A histidine, lying in a loop just past a cysteine and a threonine, is the most distinctive residue of this site on a bacterial non-heme iron oxygenase ferredoxin subunit. The site also takes in an acidic strand and a stretch rich in proline and hydrophobic residues.

The target sequence is: MAMEKIAKLEDIPEGTMQHVEVGLEDVAIYHTSDGVYATSDVCTHASEQLSRGRLDGCIVACPKHGGKFDVRTGAAVAFPCVIPLQTFPVEIRDGMVYVDVD

The binder, an antibody Fv, starts as: VH: EVQLVQSGAEVKKPGESLKISCKGSGYTFANSQISWVRQMPGKGLEWMGFIFVGVSDTNYAPSFQGQVTISADKSISTAYLQWSSLKASDTAMYYCARLTIRRRAIALDSWGQGTLVTVSS VL: DIQMTQSPSSLSASVGDRVTITCRASQSIDDRLAWYQQKPGKAPKLLIYAASSLQSGVPSRFSGSGSGTDFTLTISSLQPEDFATYYCQQLLTVPLTFGQGTKVEIK

This is the structural model for those sequences.
């Protein structure tokens, strides 16, 4: 319902991720070979920006303590991360990325 | 508005099974984590575990591991707490609560009204 | 497991008093600390998240401070409706443990 246009898809090359602010949310947009996903950009363990870490396929690694999440689901997949990330719905319309942070 | 509505009070005998429910509305339930919290009569709050509804992944506090089952049915926006064999020591108030991880915040931001479970012979 | 120790376990205060409740974590939890208010017969209500951020709709007389292991909840001018039990909770890692609670009674 509250989908917000936030970026051109072409500005986020495949295999990369981008930090955006959408309302009051810090959001990471991930362009993977499986699709485009969005989560909170804040690591649940260390409050670091995940978008400053590494993206390997659909797995993002937090830059501080090496914890990892699956960007498709938000699931924590490597210690010390245990609490999952908030995910946000994404749509691609006319080459633009839309995200619902509601 | 975000609401969590729990099933009604239960009076049970030791050895009986029980499944209580927590229905969420006003937000995308499938993207949420639901915690269960026990409060024994006159006592404090105890975190029992949570379910990450989107992938049905659960985490239990050690003292509750193997003692209860947390589950969810996202098609009806409902989380569950279940006992296969109740004990008198299970007599307590049980709350469900949504774990929020938004705006750099992690907290139990919305709570159900509670389900009183009384287990006595 | 991270243990959360609240003090005092109970206190009595008059309307208008400044009330301070402390919570100590057994290891650093950065700012991953929430405070809850529970009135008799009611579900807990979130007051403070991220140690110091006020939840929407919570009166400004409530404030939180601290990071690492030592945290405080302060009620700057106690009101009659603030009679309740207050809990802290760490949210760094599972189990997401609560403090044992602080009961605030009005003199």
């Amino acid at each position: 319902m509250a989908m917000e246009k936030i970026a051109k898809l072409e500005d986020i090359p495949e295999g990369t991720m981008q930090h955006v602010e959408v309302g009051l949310e810090d959001v990471a947009i991930y362009h993977t070979s499986d699709g485009v996903y969005a989560t909170s950009d804040v690591c649940t363990h260390a409050s670091e920006q995940l978008s400053r870490g590494r993206l390997d396929g659909c797995i993002v690694a937090c830059p501080k303590h090496g914890g990892k999440f699956d960007v498709r689901t938000g699931a924590a997949v490597a210690f010390p991360c245990v609490i999952p990330l908030q995910t946000f719905p994404v749509e691609i319309r006319d080459g633009m990325v839309y995200v619902d942070v509601d | 508005e975000v609401q969590l509505v729990q099933s009604g009070a239960e009076v049970k005998k030791p050895g009986e099974s029980l499944k209580i429910s927590c229905k969420g509305s006003g937000y995308t339930f499938a993207n949420s984590q639901i915690s269960w919290v026990r409060q024994m009569p006159g006592k404090g709050l105890e975190w029992m575990g949570f379910i990450f509804v989107g992938v049905s992944d659960t985490n239990y506090a050690p003292s509750f591991q193997g003692q209860v089952t947390i589950s969810a049915d996202k098609s009806i926006s409902t989380a569950y707490l279940q006992w296969s064999s109740l004990k008198a020591s299970d007599t307590a108030m049980y709350y469900c609560a949504r774990l929020t991880i938004r705006r750099r915040a992690i907290a139990l931001d919305s709570w159900g009204q509670g389900t009183l479970v009384t287990v006595s012979s | 497991d991270i243990q959360m120790t609240q003090s005092p376990s109970s206190l009595s205060a008059s309307v208008g008093d400044r009330v301070t409740i402390t919570c100590r974590a057994s290891q650093s939890i950065d700012d991953r600390l929430a405070w809850y208010q529970q009135k008799p017969g009611k579900a807990p209500k979130l007051l403070i998240y991220a140690a110091s951020s006020l939840q929407s709709g919570v009166p400004s007389r409530f404030s939180g401070s601290g990071s690492g292991t030592d945290f405080t909840l302060t009620i700057s001018s106690l009101q009659p409706e603030d009679f309740a039990t207050y809990y802290c909770q760490q949210l760094l890692t599972v189990p997401l443990t609560f403090g044992q609670g602080t009961k605030v009674e009005i003199k």

All structures and binding effects here are computed by a model, and none is measured. Numbering runs sequentially along each chain rather than by an antibody scheme. Residues marked heavy or light are the antibody's, and the rest are the target's. Each mutant is compared with the parent sequence, the best design up to that point.

## Heavy R103->Y

Heavy R103, in CDR-H3, lies against target L24 and E25, with a backbone hydrogen bond to E25. What does heavy R103->Y do?

The change is computed to be unfavorable. The mutant has no reliable modelled pose, so any cost of losing positive charge beside the acidic strand is conjecture.

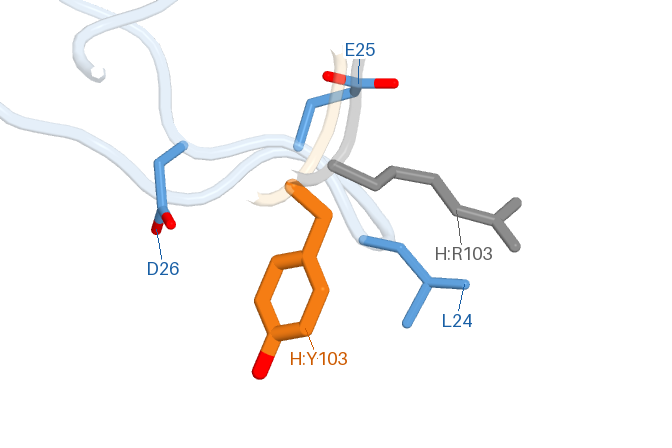
Heavy R103->Y is shown near target L24, E25 and D26, with the old side chain gray, the new one orange and the target's residues blue. In every panel, a dashed line is a polar contact in that particular model; the discussion ignores those that don't recur across predictions.

## Heavy F52->V

In CDR-H2, heavy F52 covers target T73, G74, A75 and P84. How does heavy F52->V compare?

Valine is computed to be unfavorable, and the model cannot place the antibody with confidence. A short branched side chain probably cannot span the surface that the ring covers.

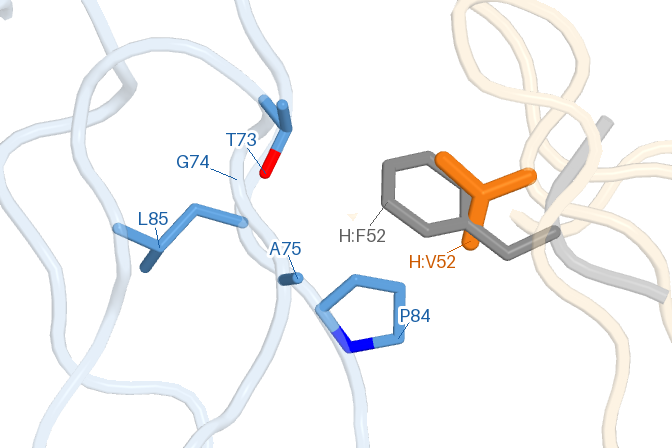
Heavy F52->V is shown with target T73, G74, A75, P84 and L85.

## Heavy R102->K

Heavy R102, in CDR-H3, forms a salt bridge with target E25, rests on Q86 and hydrogen-bonds to the V101 backbone. What follows from heavy R102->K?

The computed effect is unfavorable, with no dependable pose. Lysine keeps the charge but offers fewer hydrogen-bonding directions, which may matter in this parent sequence.

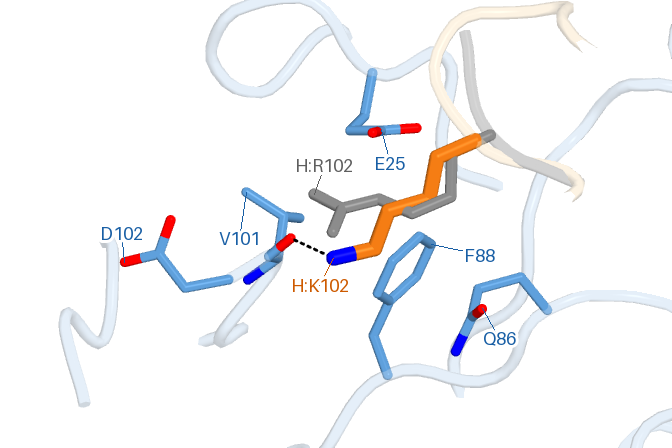
Heavy R102->K is shown with target E25, Q86, F88, V101 and D102.

## Heavy N31->D

Heavy N31, in CDR-H1, only grazes target Q86 and T87. Does heavy N31->D make a difference?

It does: the mutant is computed to be unfavorable. Its pose is uncertain, and such faint original contacts explain little, though added negative charge may suit this acidic target poorly.

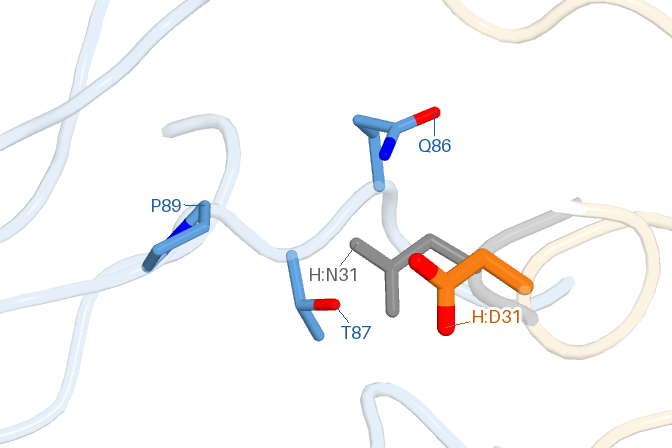
Heavy N31->D is shown with target Q86, T87 and P89.

## Heavy 31, 103 and 104 with light 94

Heavy N31 skims target Q86 and T87, heavy R103 meets L24 and E25, heavy R104 pairs with D26 and touches V42, and light V94 rests on V82. What if heavy N31->M, heavy R103->Y, heavy R104->K and light V94->N come together?

The combination is computed to be unfavorable. No trustworthy pose emerges, and no single change can be blamed.

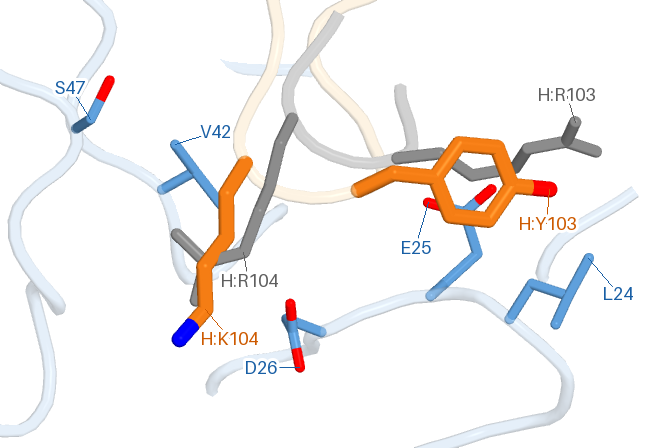
Heavy R103->Y and heavy R104->K are shown with target L24, E25, D26, V42 and S47.

## Heavy G54->K

Heavy G54, in CDR-H2, has no lasting contact with the target. What comes of heavy G54->K?

This change is computed to be favorable, and the mutant becomes the parent sequence. The lysine lies along target T73 and hydrogen-bonds to T87, reaching a polar edge that glycine cannot. That gain seems to outweigh losing the contact of heavy F50 with P84 and the backbone bond from heavy R103 to E25.

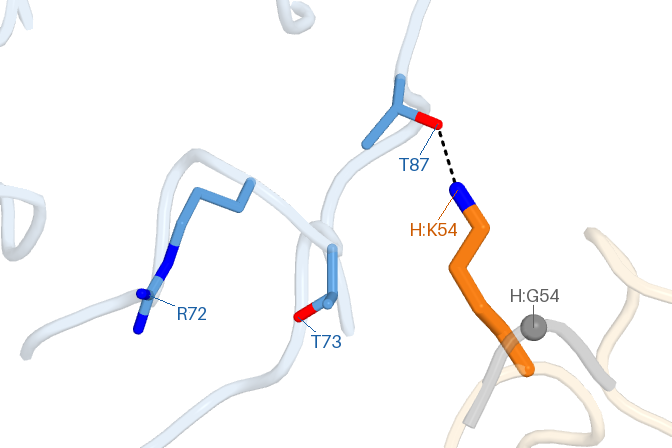
Heavy G54->K is shown with target R72, T73 and T87.

## Light L91->I

Light L91, in CDR-L3, just brushes target I83. How does light L91->I fare?

It is computed to be neutral, and leucine stays. Isoleucine touches I83 just as faintly, so the branching probably matters little here.

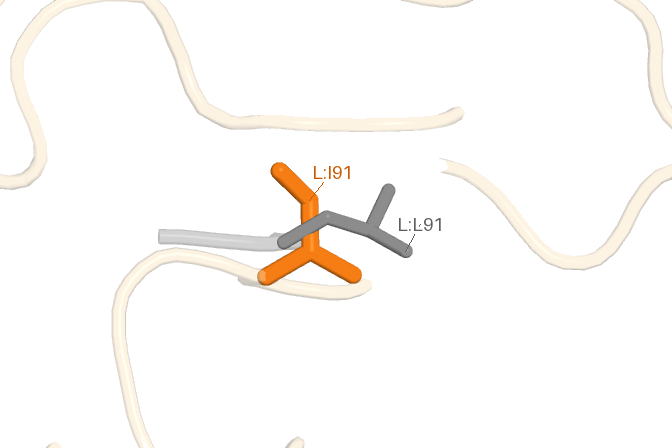
Light L91->I is shown with no target residue near enough to be drawn.

## Heavy I106->V

Heavy I106, in CDR-H3, sits against target T44. What happens when heavy I106->V removes one carbon?

The shorter side chain is computed to be unfavorable. Valine leaves T44 and only skims I83. Heavy I101 also loses L85, although heavy V55 gains A75. The extra carbon probably helps seat CDR-H3 against the target.

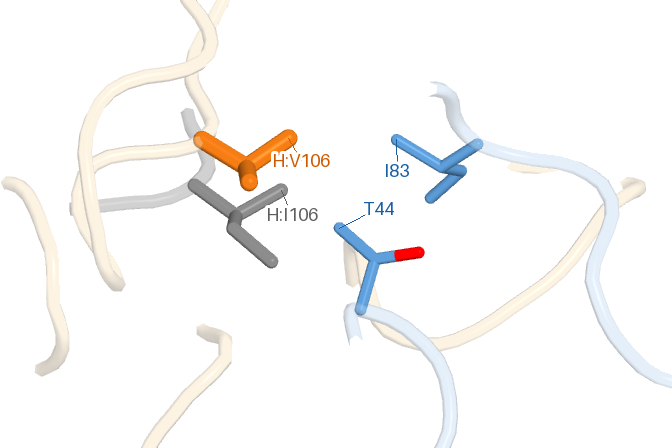
Heavy I106->V is shown with target T44 and I83.

## Heavy 54, 101 and 102 with light 32

Heavy K54 meets target T73 and T87, heavy I101 lies on L85 and Q86, and heavy R102 engages E25, Q86 and V101. Light R32, in CDR-L1, hydrogen-bonds to S47 and the backbone of C43 and T44. What do heavy K54->G, heavy I101->T, heavy R102->K and light R32->F do together?

They are computed to be strongly unfavorable, and the pose is unresolved. The mutant undoes the lysine gain and puts a ring that cannot donate hydrogen bonds at light 32. Both are plausible costs, but their shares are unknown.

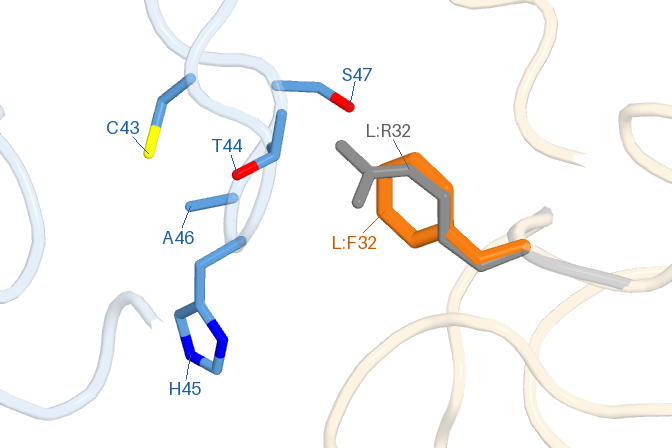
Light R32->F, laid onto the parent sequence's pose, is shown with target C43, T44, H45, A46 and S47.

## Heavy R102->K alongside heavy K54

Heavy R102 still engages target E25, Q86 and the V101 backbone. What does heavy R102->K do with heavy K54 present?

This time the change is computed to be neutral, and arginine is retained. Lysine keeps only the Q86 contact. Perhaps the added hold from heavy K54 makes the salt bridge and backbone bond dispensable.

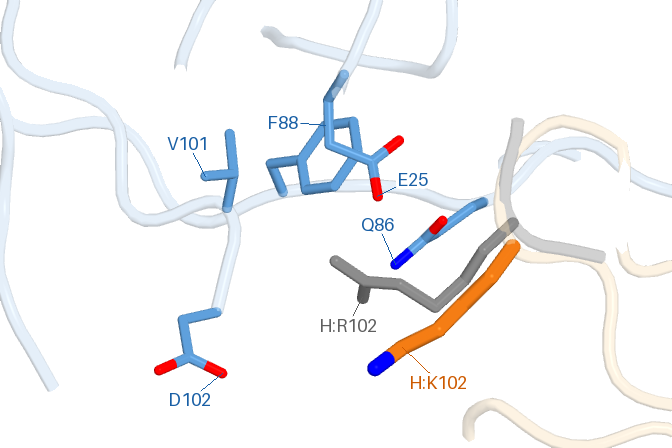
Heavy R102->K is shown beside target E25, Q86, F88, V101 and D102.

## Heavy Q33->I

Heavy Q33, in CDR-H1, rests on target P84. What is the effect of heavy Q33->I?

Isoleucine is computed to be strongly favorable and joins the parent sequence. Its partner is still P84, so the gain likely lies in the quality of the contact. A hydrocarbon side chain suits the nonpolar proline ring and avoids burying an amide with unmet hydrogen-bonding needs.

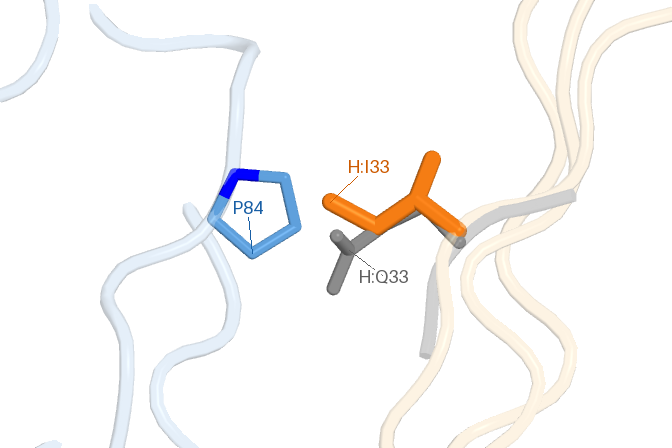
Heavy Q33->I is shown with target P84.

## Heavy R103->Y alongside heavy I33 and K54

Heavy R103 lies against target L24 and E25, and now forms a salt bridge with E25. How does heavy R103->Y fare in this setting?

The computed effect is neutral, so the parent sequence stands. Tyrosine covers the same residues and has a backbone hydrogen bond to E25 in place of the salt bridge, while heavy R104 gains V42. A firmer interface elsewhere may explain why the earlier penalty disappears.

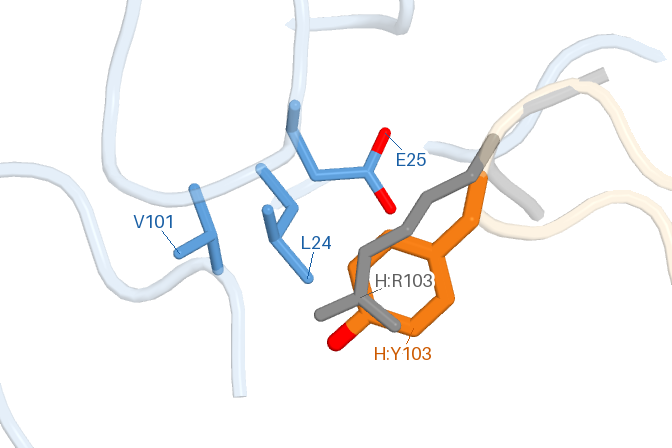
Heavy R103->Y is shown with target L24, E25 and V101.

## Heavy D57->K

Heavy D57, in CDR-H2, is in faint contact with target A75. What does the charge reversal heavy D57->K bring?

It is computed to make little difference and is not kept. Lysine hydrogen-bonds to the A76 backbone, and heavy R104 picks up V42. A bond at the rim may gain little because water competes for it.

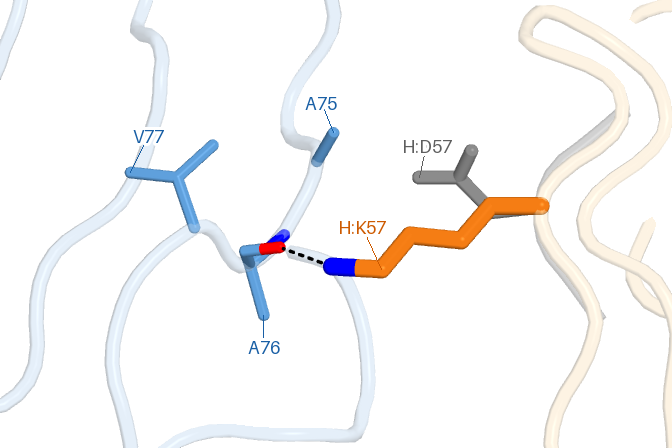
Heavy D57->K is shown with target A75, A76 and V77.

## Light R32->Y

Light R32 lies against target T44 and H45 and hydrogen-bonds to S47 and the backbone of C43 and T44. Where does light R32->Y lead?

The mutant is computed to be strongly unfavorable. Tyrosine still touches T44 and bonds to the side chain and backbone of S47, but loses H45 and the bonds to C43 and T44. A lone hydroxyl apparently cannot replace a guanidinium group that donates to neighboring backbone carbonyls.

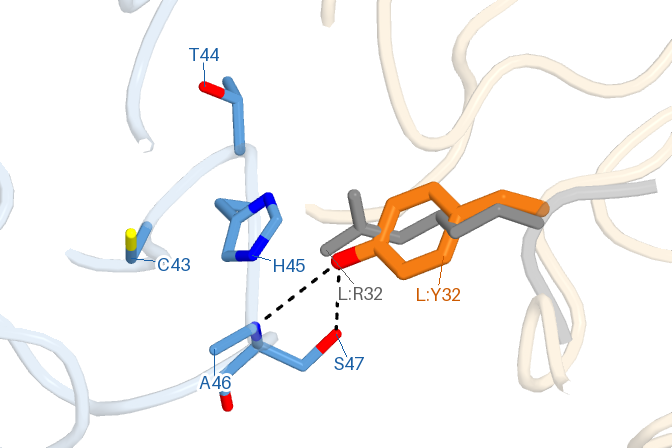
Light R32->Y is shown with target C43, T44, H45, A46 and S47.

## Heavy F50->W

Heavy F50, in CDR-H2, now touches target V82. How does the larger ring of heavy F50->W compare?

Tryptophan is computed to be neutral, and phenylalanine remains. The new ring spreads across V82, I83 and P84, and heavy R104 gains V42. The contacts do not explain why wider coverage brings no predicted benefit.

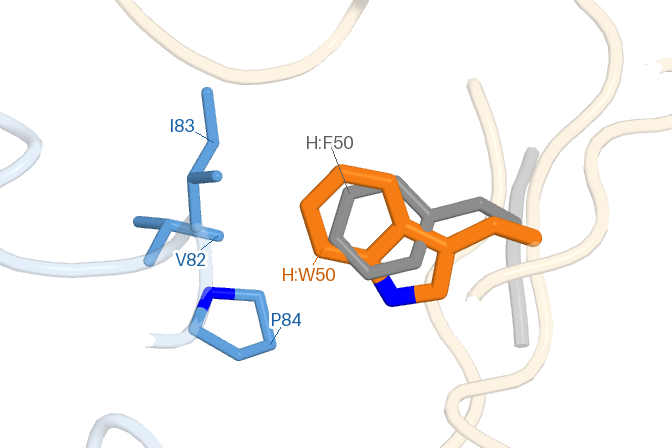
Heavy F50->W is shown with target V82, I83 and P84.

## Heavy 52, 57, 101 and 103

Heavy F52 covers target T73, A75 and P84, heavy D57 grazes A75, heavy I101 rests on L85 and Q86, and heavy R103 meets L24 and pairs with E25. What results from heavy F52->Y, heavy D57->K, heavy I101->T and heavy R103->Y?

The set is computed to be favorable, and all four changes enter the parent sequence. Heavy Y52 keeps A75 and P84 while hydrogen-bonding to the T73 backbone. Heavy K57 bonds to the backbone of A76, heavy T101 to that of Q86, and heavy Y103 has a backbone bond to E25. Heavy L99 gains I83, and heavy R102 settles against E25 and F88.

The new backbone bonds may add up, but no change can take the credit. Those at heavy 57 and 103 are neutral alone in the same background, and the others are never tested singly.

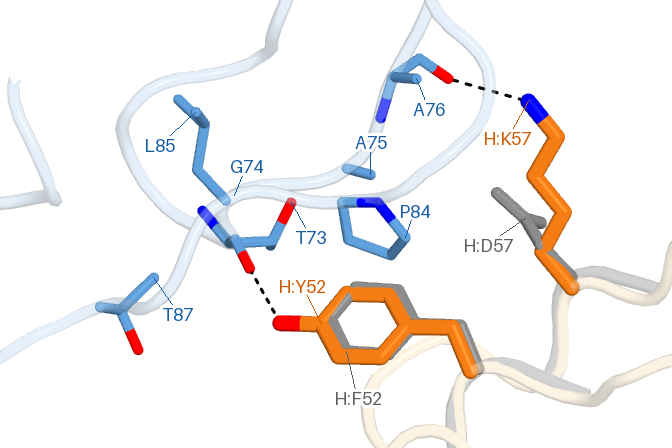
Heavy F52->Y and heavy D57->K are shown with target T73, G74, A75, A76, P84, L85 and T87.

## Heavy 55, 57 and 104 with light 32

Heavy V55 touches target T73, heavy K57 bonds to A76, heavy R104 meets D26 and V42, and light R32 bonds to C43, T44 and S47. What about heavy V55->H, heavy K57->V, heavy R104->W and light R32->Q?

Together they are computed to be strongly unfavorable and are dropped. Heavy H55 adds a hydrogen bond to T87, while heavy V57 merely rests on A75. Heavy W104 touches V42 and S47 but trades the D26 salt bridge for a hydrogen bond. Light Q32 only skims T44 and S47. Elsewhere, heavy Y52 shifts from T73 and A75 to T87, heavy K54 leaves T73, and heavy T101 gains T44. Losing light R32 is a likely contributor, given the tyrosine result, though it is not isolated here.

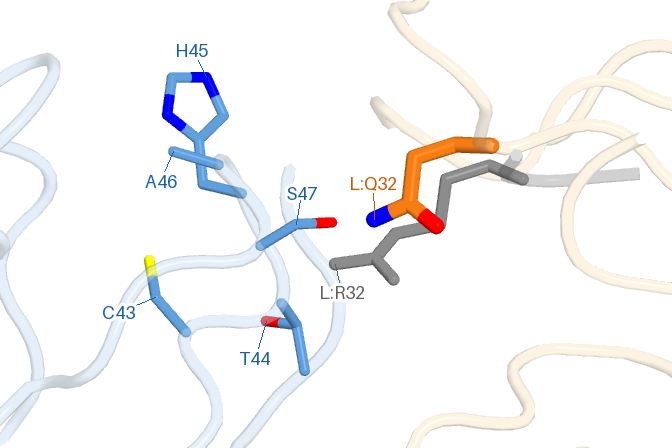
Light R32->Q is shown with target C43, T44, H45, A46 and S47.

## What the target asks of a binder

The best design carries heavy Q33->I, F52->Y, G54->K, D57->K, I101->T and R103->Y, with the light chain unchanged. It is computed to be far more favorable than the start, with a confidently predicted interface.

Its sequence is: VH: EVQLVQSGAEVKKPGESLKISCKGSGYTFANSIISWVRQMPGKGLEWMGFIYVKVSKTNYAPSFQGQVTISADKSISTAYLQWSSLKASDTAMYYCARLTTRYRAIALDSWGQGTLVTVSS VL: DIQMTQSPSSLSASVGDRVTITCRASQSIDDRLAWYQQKPGKAPKLLIYAASSLQSGVPSRFSGSGSGTDFTLTISSLQPEDFATYYCQQLLTVPLTFGQGTKVEIK

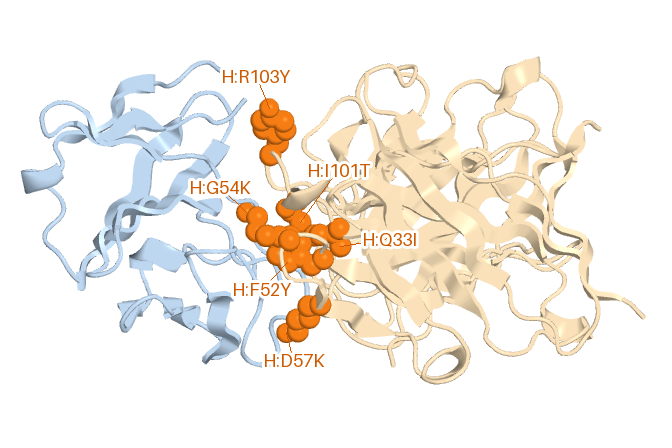
The whole final complex is shown with the target pale blue, the binder pale orange and the side chains that differ from the start as orange spheres.

The predictions favor nonpolar cover over target V82, I83 and P84, above all isoleucine at heavy 33, with an aromatic ring at heavy 52. At the loop from C43 to S47, they favor arginine at light 32 to bond with the backbone, and isoleucine at heavy 106 against T44. Lysine at heavy 54 is favored for reaching T73 and T87.

Along the acidic strand, heavy R102 and R104 pair with target E25 and D26, although heavy 102 and 103 each tolerate a substitution once the interface is improved elsewhere. Hydrogen bonds to the backbone of T73, E25, A76 and Q86 have support only as a group.

The predictions argue against replacing light R32, shrinking heavy 52 or 106 to valine, and putting aspartate at heavy 31. They also give no reason to pursue extra contact for its own sake, since a larger ring at heavy 50 or a lone new bond at heavy 57 leaves computed binding about the same.